The target was a MoaD/ThiS family protein.

Target sequence: MALRIKLFGTLAHLAKTHELNIKLEREKPIGEILREYIPNYDKLKDVIIIVNGLRVNEEFLVKEGDEIKVFPVISGG

Starting antibody Fv, numbered sequentially along each chain: VH: EVKLVESGPELKKPGETVKISCKASGFTFTYSIINWVKQAPGKGLKWMGWILTYDGETTYADDFKGRFAFSLETSASTAYLQINNLKNEDTATYFCARSLGRSTAFAYWGQGTTLTVSS VL: DIVMTQAPATLSVTPGDRVSLSCRASQSISRSLYWYQQKSHESPRLLLKYASESASGIPSRFSGSGSGSDFTLTINSVEPEDVGMYYCQNHYVDPLTFGGGTKLEIK

Predicted complex (target, then binder):
Amino acid sequence: MALRIKLFGTLAHLAKTHELNIKLEREKPIGEILREYIPNYDKLKDVIIIVNGLRVNEEFLVKEGDEIKVFPVISGG
Amino acid sequence: EVKLVESGPELKKPGETVKISCKASGFTFTYSIINWVKQAPGKGLKWMGWILTYDGETTYADDFKGRFAFSLETSASTAYLQINNLKNEDTATYFCARSLGRSTAFAYWGQGTTLTVSS
Amino acid sequence: DIVMTQAPATLSVTPGDRVSLSCRASQSISRSLYWYQQKSHESPRLLLKYASESASGIPSRFSGSGSGSDFTLTINSVEPEDVGMYYCQNHYVDPLTFGGGTKLEIK
Repeated sequence: MALRIKLFGTLAHLAKTHELNIKLEREKPIGEILREYIPNYDKLKDVIIIVNGLRVNEEFLVKEGDEIKVFPVISGG
Repeated sequence: EVKLVESGPELKKPGETVKISCKASGFTFTYSIINWVKQAPGKGLKWMGWILTYDGETTYADDFKGRFAFSLETSASTAYLQINNLKNEDTATYFCARSLGRSTAFAYWGQGTTLTVSS
Repeated sequence: DIVMTQAPATLSVTPGDRVSLSCRASQSISRSLYWYQQKSHESPRLLLKYASESASGIPSRFSGSGSGSDFTLTINSVEPEDVGMYYCQNHYVDPLTFGGGTKLEIK
């Protein structure tokens, strides 16, 4: 069972995939994972993170089996 | 500059319907989260839920499941709060707020819409 | 649901005082505790995010501390313009519950 992350819009192009499947040894903050797997994550203006239908910030701990969507925030904000 | 401008004050009777608008400017409306917050007279802030402007996905706090509906008019960069079958306890100021993405913080707020429901 | 409890309910102070406002969460929320100020007849204003990080344009007299379930907003030297309500809010997971608020007033 893996952590599944759907990447939307320009994030998919940046990561060269629409979906990441990541094996976790322990719960981790979602921000750490995105920073590791999305090139230049810290240089992005902003992103929106949805975990199991809930909007979360980067400190939220995720585990294997969670369903995650990440959306880019584009200009003006 | 990011701005959220809400519709004007409403005076309603129990059983009626109201639709409050929140018009956004100064940012790309797509890929935004708009929250709604209720503040009854003399009371604190109560989070009602959010809508994702990408596809209209919504989450409602338990107390706001049922008579409350969030919607969008993306061509007008506008979010809506509709309250059906109005009750006296719906009397409150309703705020829209745009959250930041990574932090989710409510960094931008509308000016609030005052709703009075009385018989 | 995560319950946010603020204390005291009302804080009466003299300009120049150092004051502390308490916010407690019913379970750990890490640093995902945010603070807002609401002056009379105004919209809330974001003061701090992640317990201690200042929002844009916030005076340095506002500082925050805490992690887990116990958090403090400190106003190092209260100004008359700081009168208003202060709310904490859980941002760890939905529902994004607010505390009941602390009213800051000048004696």

Binding was never measured; all structures and effects described here are computed predictions.

The first candidate carried two VH mutations, I to E at position 33 and L to N at position 52. Predicted affinity for the target improved. In CDR-H1, I33 had rested against target I48 and R55; glutamate kept the I48 contact and formed a salt bridge with R55. In CDR-H2, L52 had lain against target F71, whereas asparagine only grazed F71 and I48. The new charge pairing plausibly outweighed the loss of another, between VH E57 and target K69, although neither mutation was tested alone. Both entered the working design.

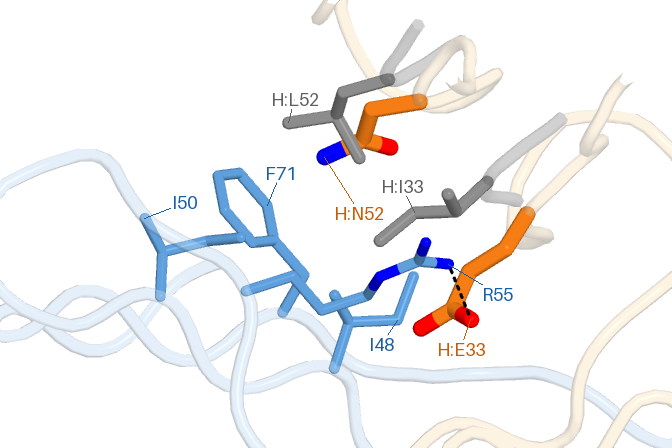
VH I to E at position 33 and L to N at position 52, with old side chains in gray, new ones in orange, and target I48, I50, R55 and F71 in blue. Each close-up shows one of several predicted models, with close polar atoms joined by dashes; a bond that most other predictions lack is treated as absent in the text.

The N to M mutation at VH position 52 severely compromised predicted affinity. Methionine reached target I48, I50 and F71, a hydrophobic patch that asparagine had hardly engaged, while VL D94 lost a hydrogen bond to the backbone of target R55. The longer side chain may have shifted the fit around that arginine, at a cost the added packing did not repay. N52 stayed.

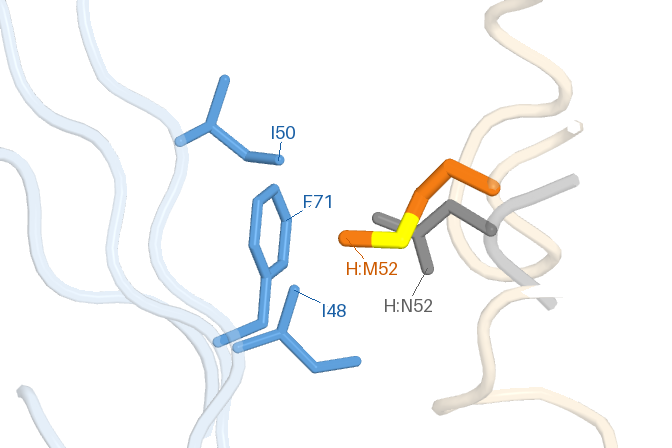
VH N to M at position 52, with target I48, I50 and F71.

With T to Q at position 28 and Y to M at position 31, both in VH, the binder likely ranked alongside the working design. Glutamine met target I74 as threonine had, and methionine kept the tyrosine's contacts with target P72 and I74 but gave up V73. This part of CDR-H1 seemed to accept different side chains against a nonpolar stretch of the target. Neither mutation was kept.

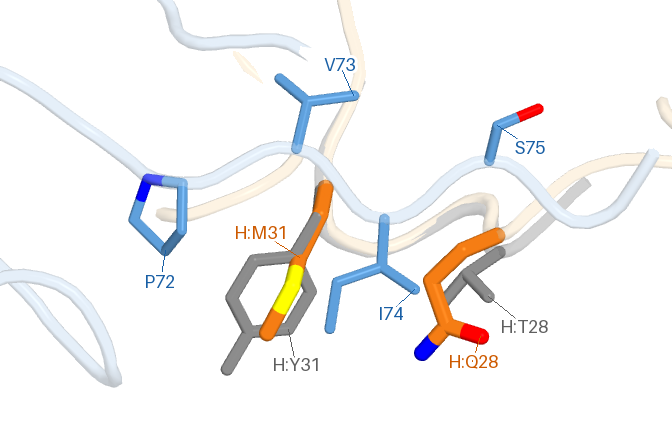
VH T to Q at position 28 and Y to M at position 31, with target P72, V73, I74 and S75.

For the candidate with R to Y at VH position 102 and D to G at VL position 94, predicted affinity declined. From CDR-H3, R102 had formed a salt bridge with target E58 and hydrogen bonds to the backbone of target Y41 and L44. Tyrosine still lay against target D46 and V47 and hydrogen-bonded to E58, but lost the charge pairing and those bonds to Y41 and L44. In CDR-L3, glycine kept the main-chain bond to target R55 while giving up the aspartate's side-chain interactions with it. Either loss could have mattered, and the pair was dropped.

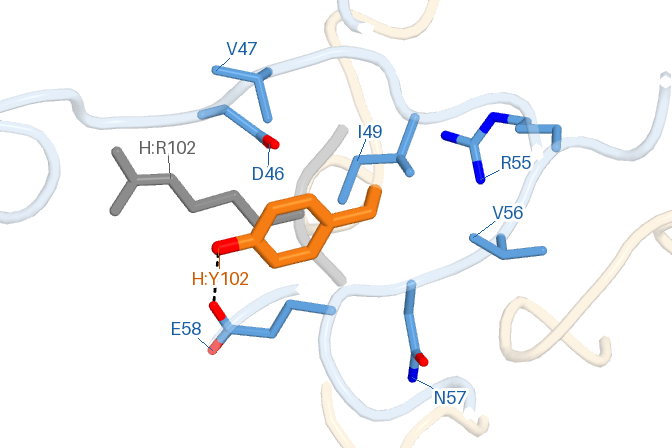
VH R to Y at position 102, with target D46, V47, I49, R55, V56, N57 and E58.

The next candidate carried L to F at VL position 96. Affinity was predicted to improve. This CDR-L3 leucine had scarcely reached target R55, whereas phenylalanine settled against it, and an aromatic face is a good partner for arginine. The backbones of VH L100 and G101 also gained hydrogen bonds to R55, which lost its bond to VH N35 and its salt bridge with VL D94. The ring apparently helped seat the arginine more favorably, and F96 joined the working design.

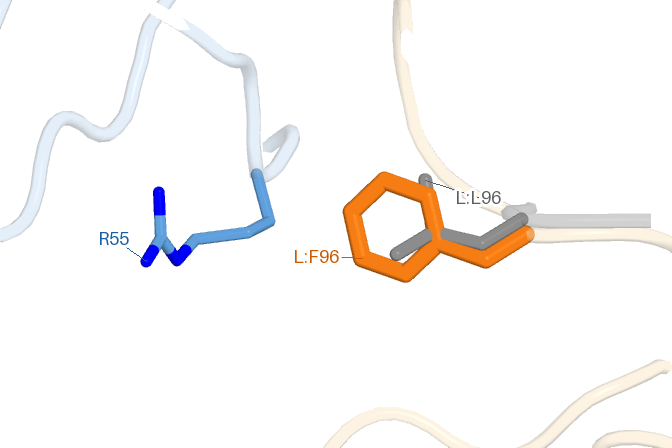
VL L to F at position 96, with target R55.

The mutations S to L at VH position 32 and D to Y at VL position 94 together cut predicted affinity sharply. Leucine, like serine, merely brushed target I48. Tyrosine kept a contact with target L54 but lost all the aspartate's interactions with R55, including the main-chain hydrogen bond, and VH E33 slipped away from target I48. The ring may have displaced CDR-L3, though the leucine could have shared the blame. Both were discarded.

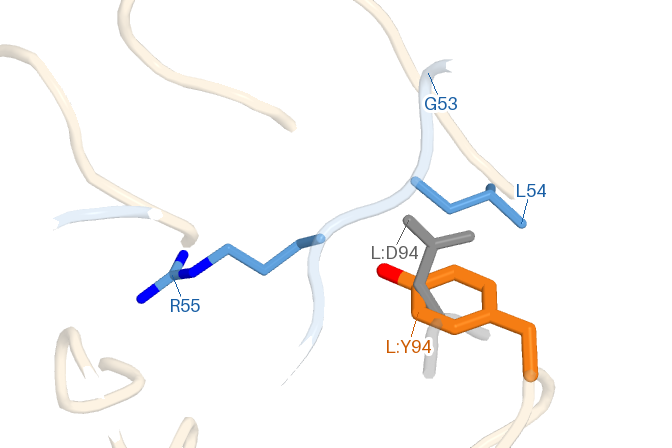
VL D to Y at position 94, with target G53, L54 and R55.

With G to L at VH position 26 and Y to H at VL position 92, the binder likely ranked far below the working design. G26 had only skimmed target G76, and leucine found no lasting contact. Y92 had lain against target F60 and hydrogen-bonded to the backbones of target N57 and L61; the shorter histidine kept only a faint contact with F60. That loss was the more visible explanation, but replacing a glycine can also strain a loop. The working design was unchanged.

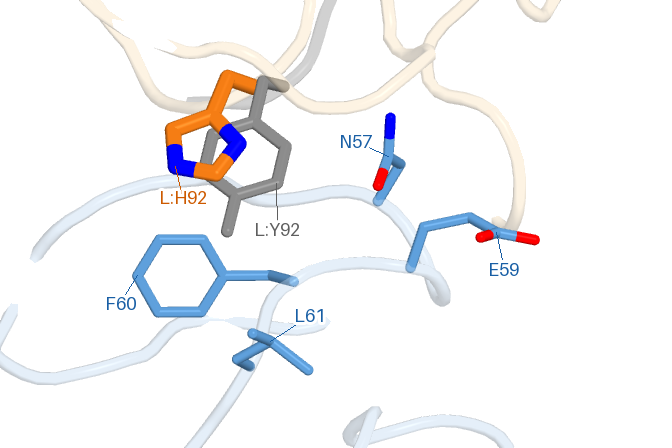
VL Y to H at position 92, with target N57, E59, F60 and L61.

For the variant with D to W at VL position 94, modelled affinity fell. Tryptophan retained the contacts with target L54 and R55 and the main-chain bond to R55, but lost the side-chain hydrogen bond to its backbone. VH W50 and L100 also lost their hold on R55. As with tyrosine, a large ring here seemed to disturb the residues gathered around the arginine, and it was not adopted.

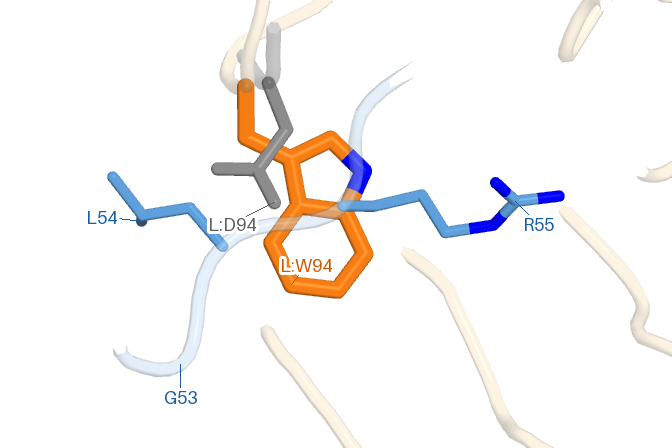
VL D to W at position 94, with target G53, L54 and R55.

Another candidate combined T to Y at position 28 with E to N at position 33, both in VH. Predicted affinity worsened greatly. The binder could not be placed reliably on the target, so its new contacts were unknown. Neutral asparagine could not have preserved the salt bridge from E33 to target R55, a plausible cause, but a bulky tyrosine near target I74 might also have interfered. Neither was retained.

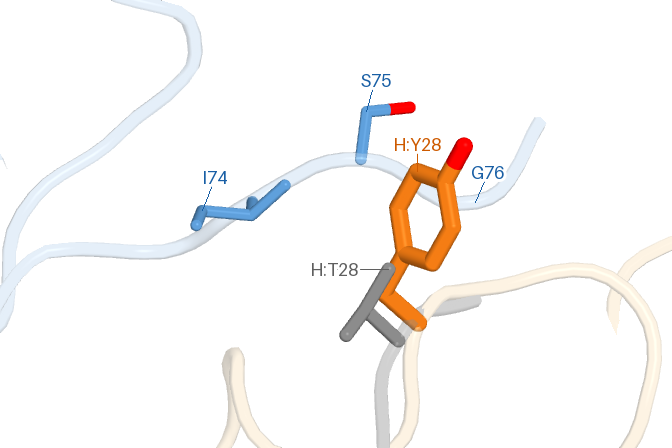
VH T to Y at position 28, overlaid on the working design's pose, with target I74, S75 and G76.

The mutations R to F at VH position 102 and R to Y at VL position 31 jointly compromised predicted affinity. Phenylalanine occupied much the same site, among target Y41, L44, K45, D46, V47 and E58, but made none of the arginine's hydrogen bonds or its salt bridge to E58. In CDR-L1, tyrosine exchanged a salt bridge with target E59 for a glancing contact. Neutral rings appeared to be poor substitutes beside these acidic residues, although their separate costs were unresolved. Both arginines stayed.

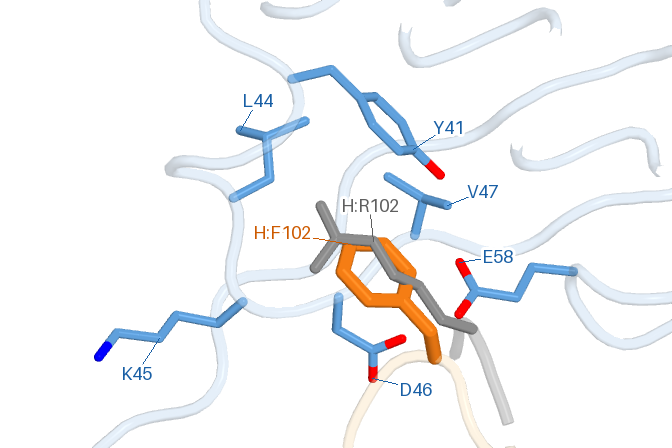
VH R to F at position 102, with target Y41, L44, K45, D46, V47 and E58.

With T to F at VH position 104, the binder likely fell far behind the working design. Threonine had fitted against target R55 and N57, and phenylalanine added V56. However, the backbone bonds from VH L100 and G101 to R55 disappeared, while VH R102 lost a hydrogen bond to target Y41 and came close to the like charge of target R35. The ring probably pushed CDR-H3 out of position, and T104 was kept.

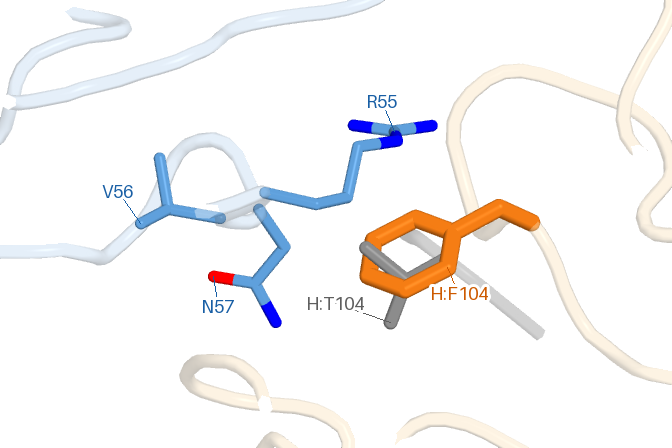
VH T to F at position 104, with target R55, V56 and N57.

For the variant with D to S at VL position 94, predicted affinity rose. Serine kept the contact with target R55 and the hydrogen bonds to its backbone, giving up only L54. The contacts alone did not explain the gain. The aspartate had lost its salt bridge when VL F96 arrived, so serine may have done the same job without the cost of burying an unpaired charge. Glycine, tyrosine and tryptophan had all lacked this side-chain hydrogen bond. S94 entered the working design.

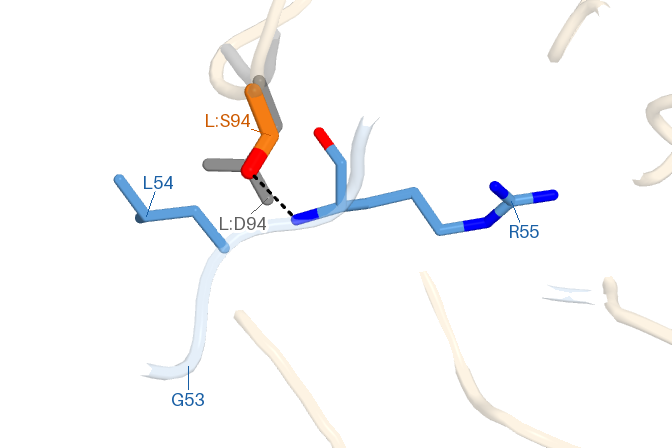
VL D to S at position 94, with target G53, L54 and R55.

The next candidate carried F to L at position 29 and S to G at position 99, both in VH. Computed affinity improved. Neither position was in lasting contact with the target before or after. VH W50 gained a contact with target I48, while VH G101 and R102 lost hydrogen bonds to target D46 and L44, respectively. These shifts offered no clear explanation, though an indirect effect on the shapes of CDR-H1 and CDR-H3 was possible. Both mutations were carried forward.

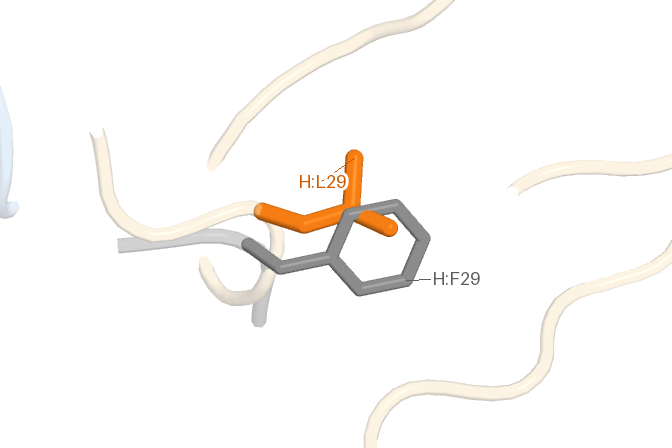
VH F to L at position 29, with no target residue near enough to be drawn.

The T to H mutation at VH position 28 left predicted affinity about the same. By this stage T28 was hydrogen-bonding to target S75 through both its backbone and its side chain. Histidine kept only the backbone bond, and neighboring VH F27 came to rest against S75. The side-chain bond seemed dispensable or compensated, but with no gain, T28 remained.

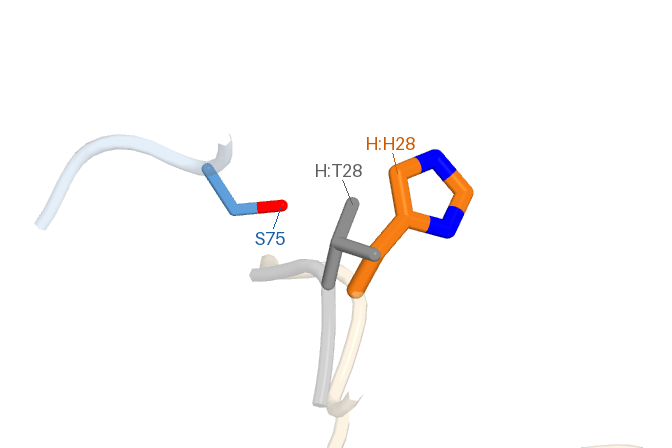
VH T to H at position 28, with target S75.

With R to L at VL position 31, the binder likely ranked below the working design. Arginine had held target E59 through a salt bridge, close packing and a backbone hydrogen bond, whereas leucine made no persistent contact. Tested alone, this mutation supported what the earlier tyrosine had suggested, that E59 was best met by a positive charge. R31 was retained.

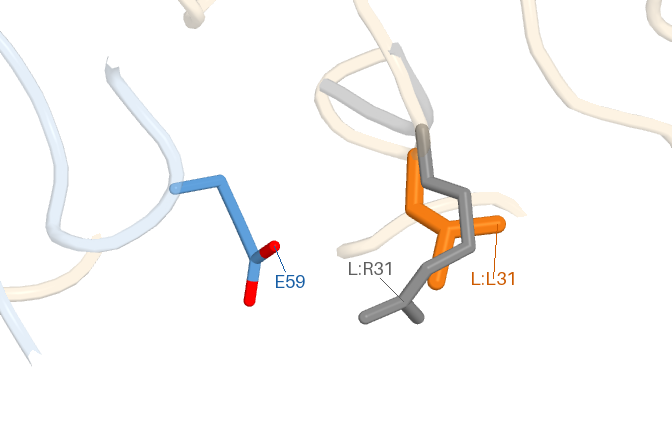
VL R to L at position 31, with target E59.

For the candidate with G to A at VH position 101 and Y to F at VL position 92, predicted affinity dropped steeply. Alanine lost the glycine's backbone bond to target R55, and adjacent VH R102 lost its main-chain bonds to target V47 and E58, suggesting that CDR-H3 had little room for a methyl group. Phenylalanine still met target F60 and gained contacts with N57 and E59 but, lacking a hydroxyl, lost the bond to the backbone of target L61. The two effects could not be separated, and neither mutation was kept.

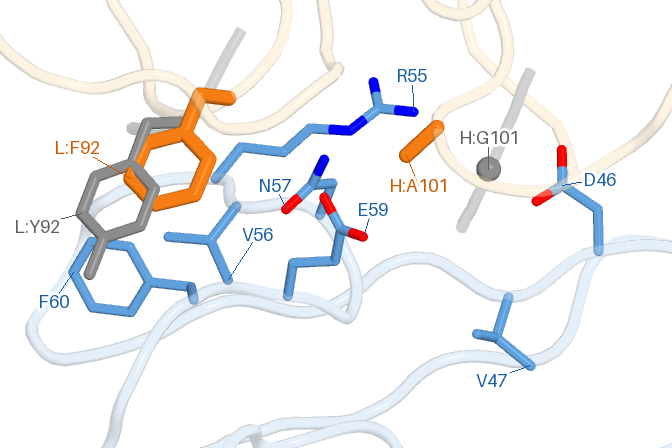
VH G to A at position 101 and VL Y to F at position 92, with target D46, V47, R55, V56, N57, E59 and F60.

The best design overall carried VH L29, E33, N52 and G99 with VL S94 and F96. Its interface was modelled with confidence, and it was predicted to bind far better than the starting antibody.

Final sequence: VH: EVKLVESGPELKKPGETVKISCKASGFTLTYSEINWVKQAPGKGLKWMGWINTYDGETTYADDFKGRFAFSLETSASTAYLQINNLKNEDTATYFCARGLGRSTAFAYWGQGTTLTVSS VL: DIVMTQAPATLSVTPGDRVSLSCRASQSISRSLYWYQQKSHESPRLLLKYASESASGIPSRFSGSGSGSDFTLTINSVEPEDVGMYYCQNHYVSPFTFGGGTKLEIK

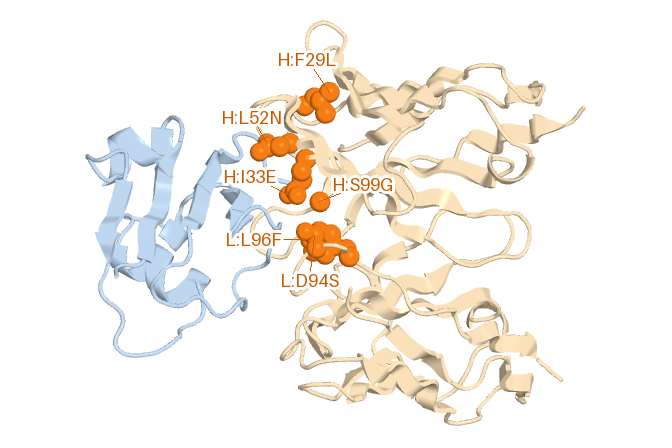
The final complex, with the target in pale blue, the binder in pale orange and the side chains that differ from the start as orange spheres.

The predictions favored a binder that enclosed target R55, with an acidic side chain at VH 33, aromatic faces at VH 50 and VL 96, and a small hydrogen-bonding residue at VL 94. They favored arginine at VH 102 and VL 31, opposite target E58 and E59, and tyrosine at VL 92 to reach both target F60 and the L61 backbone. VH W50 and Y54 covered the hydrophobic surface of target I48, I50, F8 and F71, while VH 28 and 31 tolerated some variety. Several of these preferences rested on paired mutations and were correspondingly less certain.

The predictions disfavored removing those charge pairings or adding bulk where the fit was already close: asparagine did better than methionine at VH 52, threonine better than phenylalanine at VH 104, and serine better than a large ring at VL 94, while glycine appeared the safer choice at VH 101. Extra packing was favored only where it left the hydrogen bonds around target R55 largely in place.